# Shaping a nanobody against NapD

Target, the chaperone NapD from Rhizobium: MVDAPAVWHISSAVVVAHPARAVEVAATIARFPDVEVHAVSGSKIVIVIEGERLGALGDRLIEISALAGVVSANMVFEQTMPQENTP

Starting nanobody: QVQLQESGGGLVQPGGSLRLSCAASGLTSTTVISSWYRQAPGKERELVATTISTGRSTQYADSVKGRFTISRDNAKNTVSLQMNSLKPEDTAVYYCNLNVISGGGSESYWGQGTQVTVSS

The predicted pose of the binder on its target:
């Protein structure tokens, strides 16, 4: 089977957490290697997620949404950058 | 109310350099992702370079890797594209694009574009 062309996914997402737990949740999220915490303000945590496969980004958001203190985690922006894959 | 002003385009010989800048005014929210796109006549707009506002992740289209460098000045809300070793195929209108988080959602702002022409 021929793989799809390689792309790099870069997305921003908003994670809503209980306000008393937002700093704690942000620290937990920051440990994921594919996630950068951009800002924490009240109940909202702005993150950037990136990687080679869109499914992996989605899986990470599901994992974040299941963390204690998280109300929701939603991707709000996405773009892709084609990458050359050399075997 | 939000306006992006691009500058730095022009006519240059092959092998030359240009530096594009994009200054944002009227922003009241946090810019998260900054990008440069380009569109040549008769072609679709393509993503050329992108960076997150922290600068920790920066990505380039393969056609410009090693020649172009995107950078961002968070204090001035400006994003720049240093273009070196320019080729005729880099001829296009270049657009800056900002992803901004506001009120739990995102907004995408575009500049009007600046022409880059690479010709001997």
């Amino acid at each position: 089977m021929v793989d799809a062309p390689a792309v790099w996914h870069i997305s921003s997402a908003v994670v809503v957490a209980h306000p008393a737990r937002a700093v704690e949740v942000a620290a937990t999220i920051a440990r994921f290697p594919d996630v950068e915490v951009h800002a924490v303000s009240g109940s909202k945590i702005v993150i950037v997620i990136e990687g080679e496969r869109l499914g992996a980004l989605g899986d990470r958001l599901i994992e974040i949404s299941a963390l204690a203190g998280v109300v929701s985690a939603n991707m709000v922006f996405e773009q892709t950058m084609p990458q050359e894959n050399t075997p | 109310q939000v306006q992006l002003q691009e500058s730095g385009g022009g006519l240059v010989q092959p092998g030359g350099s240009l530096r594009l800048s994009c200054a944002a005014s009227g922003l009241t929210s946090t810019t998260v992702i900054s990008s440069w796109y380009r569109q040549a006549p008769g072609k679709e707009r393509e993503l050329v370079a992108t960076t997150i506002s922290t600068g920790r992740s920066t990505q380039y289209a393969d056609s410009v890797k090693g020649r172009f460098t995107i950078s961002r000045d968070n204090a001035k809300n400006t994003v720049s594209l240093q273009m070196n070793s320019l080729k005729p195929e880099d001829t296009a209108v270049y657009y800056c694009n900002l992803n901004v988080i506001s009120g739990g959602g995102s907004e995408s702002y575009w500049g009007q574009g600046t022409q880059v022409t690479v010709s001997s």

The site lies mainly on NapD's β-strands, where hydrophobic side chains sit among polar and charged ones. All structures and outcomes here are computed, and none has been checked by experiment.

Each step mutates the template, the best design so far. Numbering runs sequentially along each chain rather than by an antibody scheme. Residues belong to the nanobody unless marked as NapD's or the target's.

## The three binding loops

Q: What does I52T+G104Y, in CDR2 and CDR3, do?

A: It comes out ahead in the prediction and becomes the template. T52 keeps isoleucine's contact with target V48 and trades target E36 for H38. Where glycine only grazed the surface, Y104 rests against NapD's V16 and K44 and hydrogen-bonds to its S43. Either mutation could be responsible.

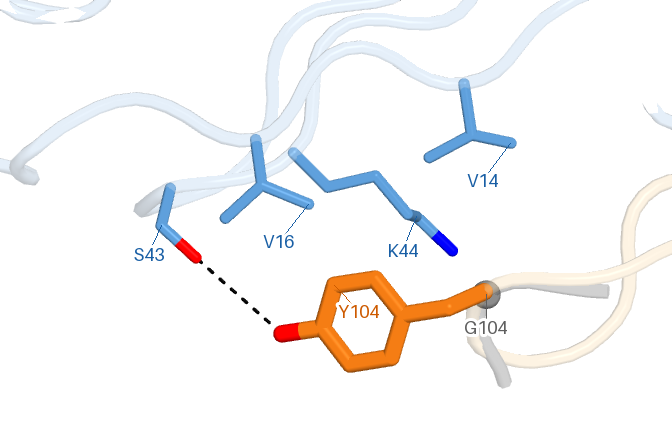
G104Y beside target V14, V16, S43 and K44, with the old side chain gray, the new one orange and target residues blue. Only one of the repeated predictions is pictured each time, with dashes for its possible hydrogen bonds; the discussion ignores those that don't recur across predictions.

Q: How does I33N+S108A, in CDR1 and CDR3, fare?

A: It falls far behind in the prediction, with no reliable placement on NapD. I33 lay against target V48 and F77, while S108 only brushed the latter. A polar amide plausibly suits that greasy patch poorly.

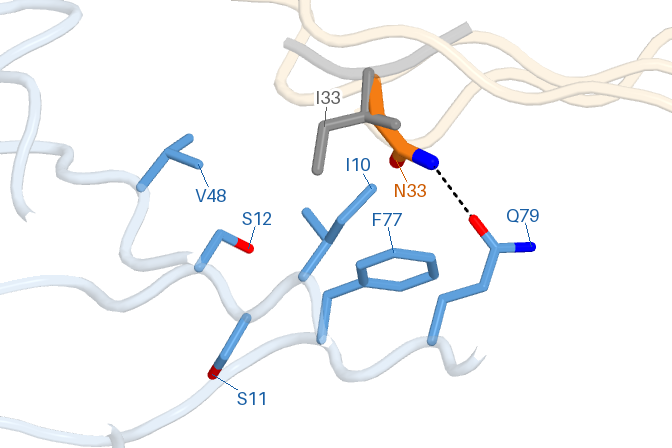
I33N with target I10, S11, S12, V48, F77 and Q79.

Q: What about I33P+G105P, in the same loops?

A: This pair is expected to hurt badly, and the docking is again uncertain. Proline has less reach than isoleucine toward target V48 and F77, and it restricts the backbone at both positions. Either effect might contribute.

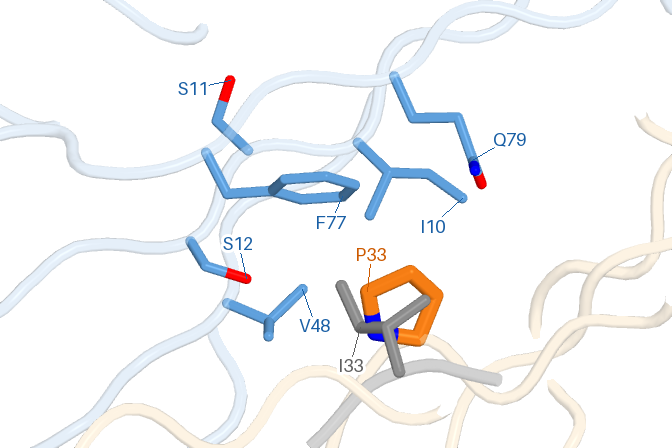
I33P with target I10, S11, S12, V48, F77 and Q79.

## CDR2 and the flanking loops

Q: What follows from S57T alone, in CDR2?

A: It is expected to help, and the template takes it. Serine hydrogen-bonded to target E50. Threonine instead bonds to target E36 through both backbone and side chain and leans on target V48, while Q59 picks up target E50. The added methyl probably suits this boundary between polar and hydrophobic surface.

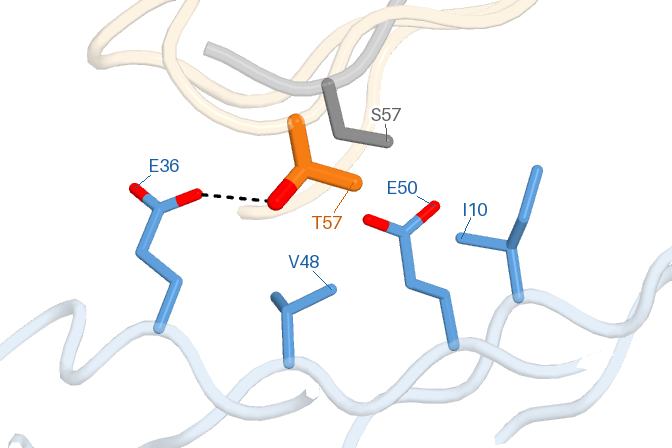
S57T with target I10, E36, V48 and E50.

Q: How does T31R+N99I+Y104D+S108T, across CDR1 and CDR3, compare?

A: The prediction puts it far behind, without a trustworthy binding mode. Isoleucine cannot make N99's hydrogen bond to target S12, and aspartate lacks the ring that covered target V16 and K44. With four mutations together, the cause stays open.

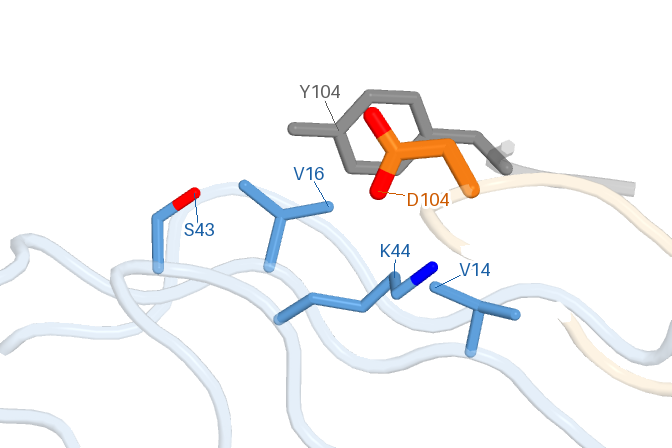
Y104D, laid onto the earlier design's pose, with target V14, V16, S43 and K44.

Q: What happens with T50Y+G103Y, in CDR2 and CDR3?

A: It is expected to hurt greatly. Y50 still touches target I10 and M81, but swaps threonine's hydrogen bond to target Q79 for bonds to target W8 and E50. T57 loses its backbone bond to target E36 and its contact with target V48, suggesting that the ring displaces CDR2. Y103 keeps the backbone bond to target K44.

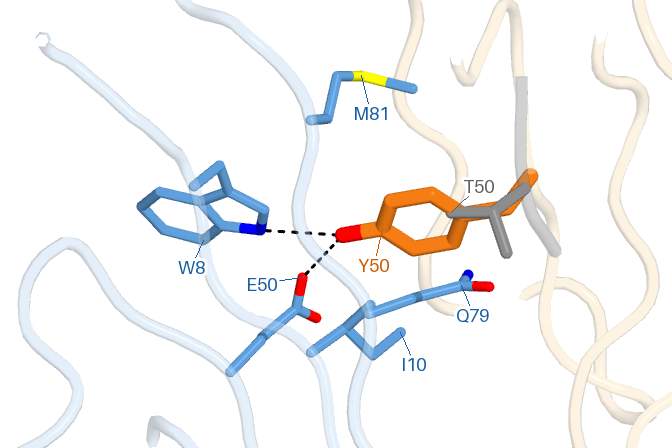
T50Y with target W8, I10, E50, Q79 and M81.

## CDR1 and CDR3

Q: What does V32F+S106D do?

A: It comes out far behind in the prediction, and no dependable complex emerges. V32 fitted against target H38 and V46, where a ring may be too large. S106 donated a hydrogen bond to the backbone of target V76, a role that charged aspartate fills poorly.

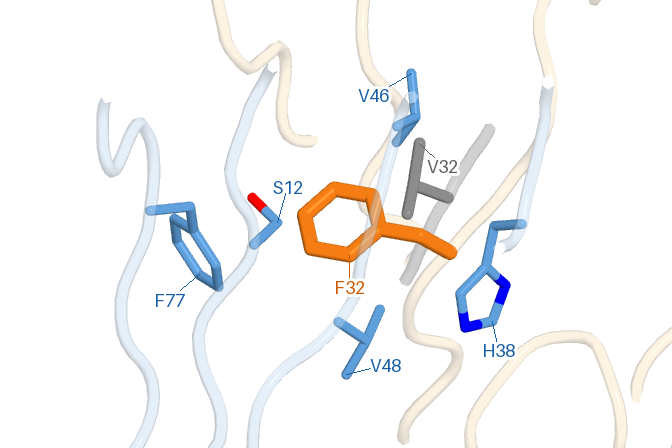
V32F with target S12, H38, V46, V48 and F77.

Q: Where does T30I+Y104F land?

A: Far behind in the prediction. T30 touched target H38, but I30 has no consistent partner. F104 keeps tyrosine's contacts with target V16 and K44, while in CDR2, T52 slips off target E36 and T57 off target V48. These shifts do not reveal which mutation is responsible.

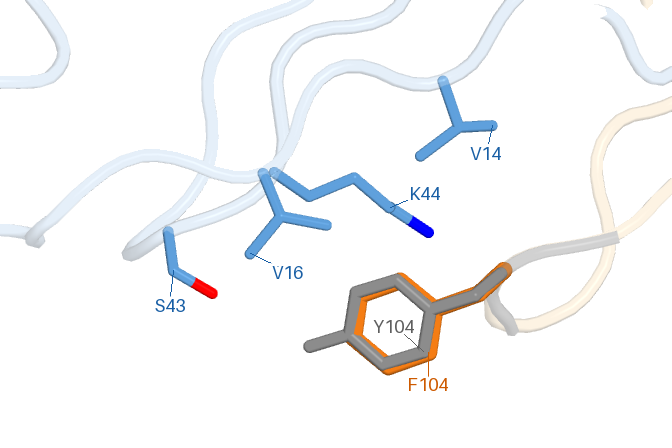
Y104F with target V14, V16, S43 and K44.

Q: What does S106E do by itself?

A: This single mutation is expected to hurt severely, leaving the nanobody's position uncertain. Serine both touches target V76 and hydrogen-bonds to its backbone. A longer, charged side chain probably cannot fit the same way.

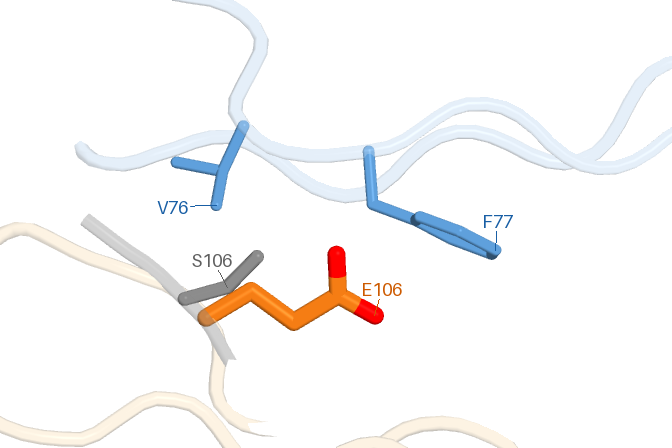
S106E with target V76 and F77.

## The CDR2 turn and its neighbours

Q: How does T54S+T57S compare?

A: It trails in the prediction. Position 54 keeps its hydrogen bond to target E36, but S57 returns to target E50, giving up target E36 and V48. Since this reverses step 4, position 57 is the likelier cause.

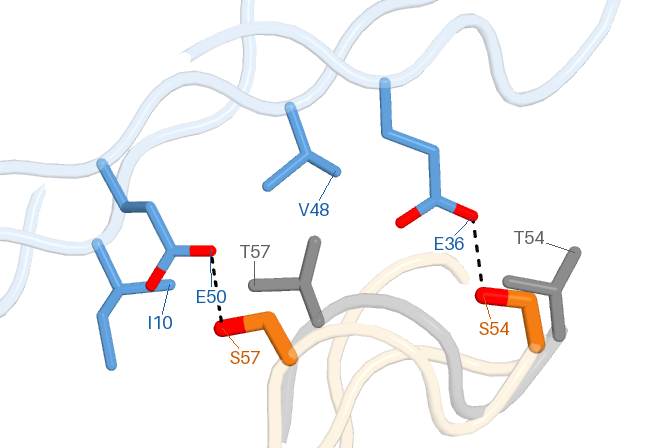
T57S and T54S with target I10, E36, V48 and E50.

Q: What comes of V32H+Y104F, in CDR1 and CDR3?

A: The pair is expected to hurt a great deal. H32 loses valine's hold on target H38 and V46, and F104 only skims target K44. I33 also leaves target V48, and framework Y37 loses its bond to target Q79, suggesting a wider shift.

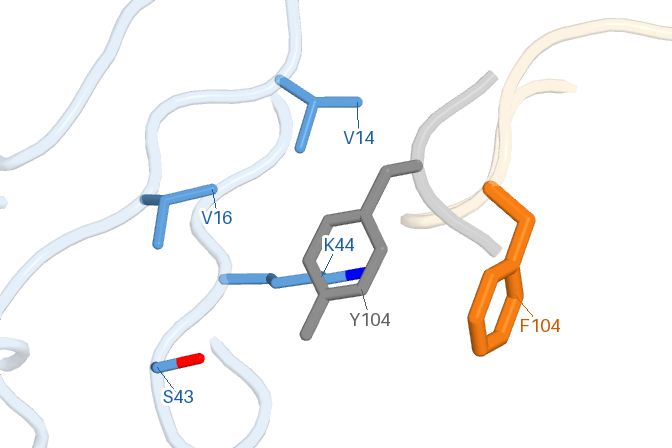
Y104F with target V14, V16, S43 and K44.

Q: And T31P+T54S, in CDR1 and CDR2?

A: It comes out ahead in the prediction, and both mutations join the template. Position 31 still only brushes target H38, and position 54 still bonds to target E36. Y60 even loses a backbone bond to target Q83. The contacts do not explain the gain, though proline may steady CDR1.

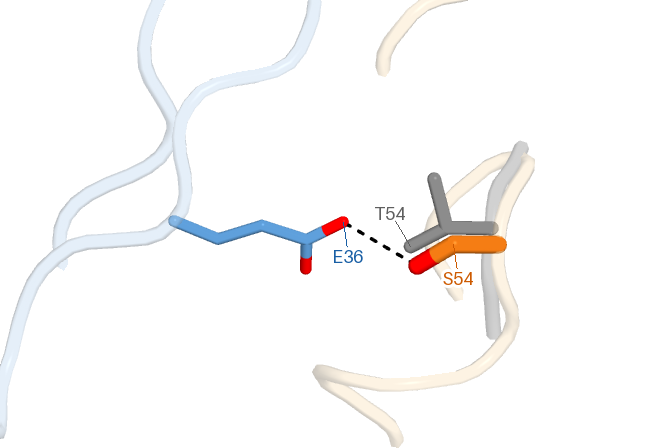
T54S with target E36.

## CDR3 and the wider interface

Q: What does I101V+Y104L+G105S+S108T, all in CDR3, do?

A: The set is expected to help and is carried forward. V101 keeps target V46 but releases target V14, L104 touches NapD more lightly than tyrosine did, and S105 stays marginal. T108 now rests on target F77, perhaps through its methyl, although no mutation can be credited alone.

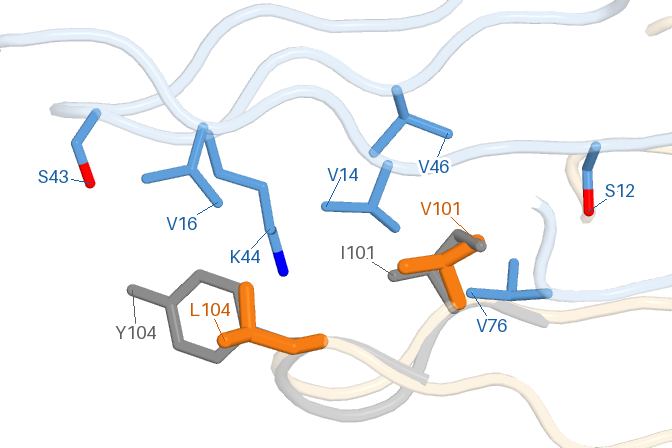
I101V and Y104L with target S12, V14, V16, S43, K44, V46 and V76.

Q: How does V32Q+Q59I+V101R+S106V, spanning all three loops, fare?

A: It ends up far behind in the prediction and cannot be placed reliably. Polar or charged groups replace both valines that met target V46. Meanwhile, hydrophobic ones replace the side chains that hydrogen-bonded to target E50 and V76. Any of these could be costly.

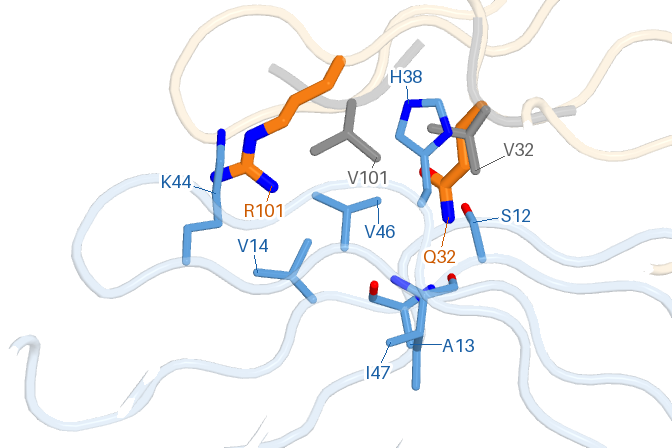
V32Q and V101R, laid onto the earlier design's pose, with target S12, A13, V14, H38, K44, V46 and I47.

Q: What about S54D+L104Y, in CDR2 and CDR3?

A: It comes out about level in the prediction, so the template stays. D54 replaces a hydrogen bond with a like charge near target E36, while Y104 regains contact with target V16 and K44. The effects may cancel, or both may be small.

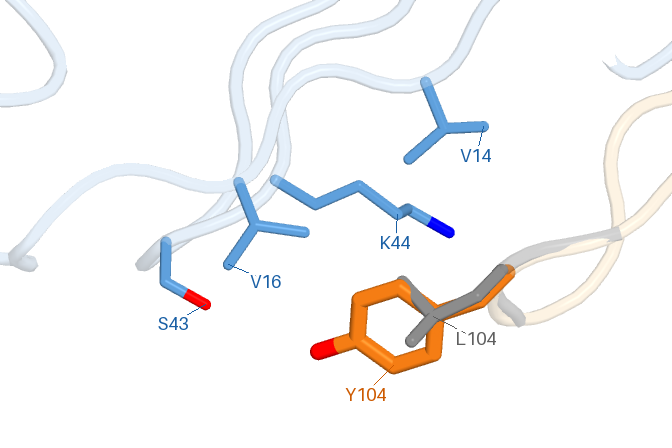
L104Y with target V14, V16, S43 and K44.

## CDR1 and its surroundings

Q: What does P31G do alone?

A: It is expected to hurt. Both residues merely graze target H38, but with glycine, nearby I33 loses contact with target I10. This fits the idea that proline helps by shaping the loop.

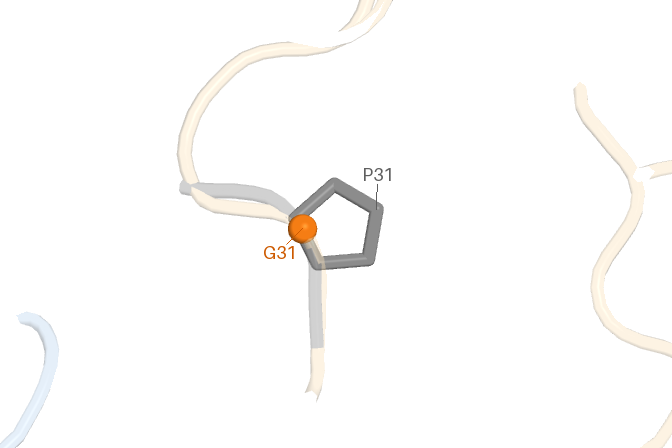
P31G, with no target residue close enough to be drawn.

Q: How does S35D+S106P, in CDR1 and CDR3, compare?

A: The prediction places it behind. D35 keeps the hydrogen bond to target Q79, while P106 touches target V76 but cannot bond to its backbone. I33 also loses target I10 and S12, and S53 its bond to target H38.

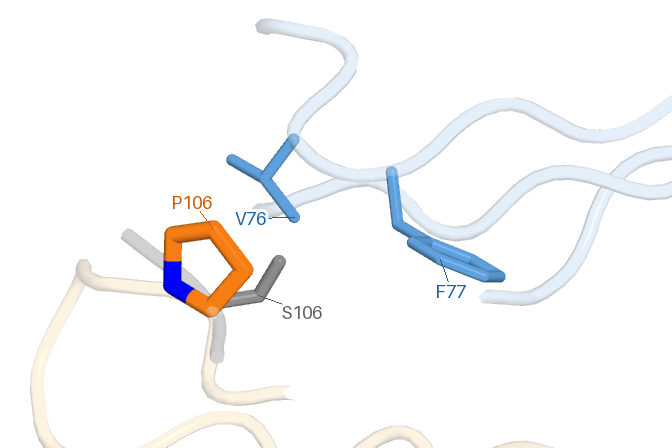
S106P with target V76 and F77.

Q: What results from T30Y+V32D+R56P+G103D, across all three loops?

A: It is expected to hurt heavily. D32 gains a hydrogen bond to target S12 and D103 a salt bridge with target K44, but D32 leaves target V46 and Y30 scarcely reaches target H38. P56 loses arginine's contacts with target V35 and E36, and T57's hold weakens. The new polar bonds apparently cannot repay these losses.

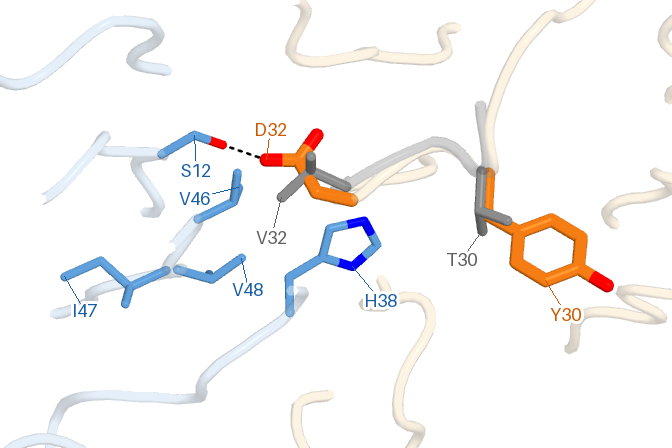
V32D and T30Y with target S12, H38, V46, I47 and V48.

## What NapD wants from a binder

The best design comes from step 13 and is far ahead of the start in the prediction: QVQLQESGGGLVQPGGSLRLSCAASGLTSTPVISSWYRQAPGKERELVATTTSSGRTTQYADSVKGRFTISRDNAKNTVSLQMNSLKPEDTAVYYCNLNVVSGLSSETYWGQGTQVTVSS

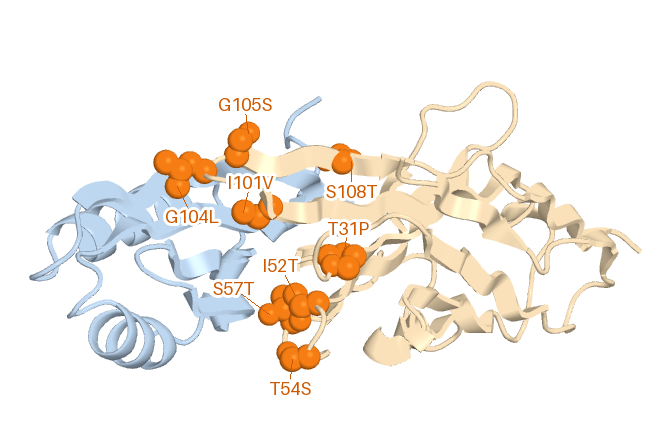
The whole final complex, with NapD pale blue, the nanobody pale orange and side chains that differ from the start as orange spheres.

The predictions favor compact hydrophobic side chains over NapD's strands: V32 and V101 on target V46, and I33 among target I10, V48 and F77. Around them, they favor neutral hydrogen-bonding groups: S35, Y37 and T50 for target Q79, Q59 for target E50, and N99 for target S12. Small hydroxyl residues at 52, 54 and 57 suit target E36.

Single mutations give the firmest guidance, favoring threonine over serine at 57, proline over glycine at 31, and serine over glutamate at 106. Position 104 appears to accept leucine or tyrosine.

The predictions argue against losing serine's bond at 106, putting bulky or polar residues at 32, replacing I33 with asparagine or proline, and placing a ring at 50, although most of that evidence comes from combined mutations. A new hydrogen bond or salt bridge seems to offer little when existing contacts are disturbed to make it.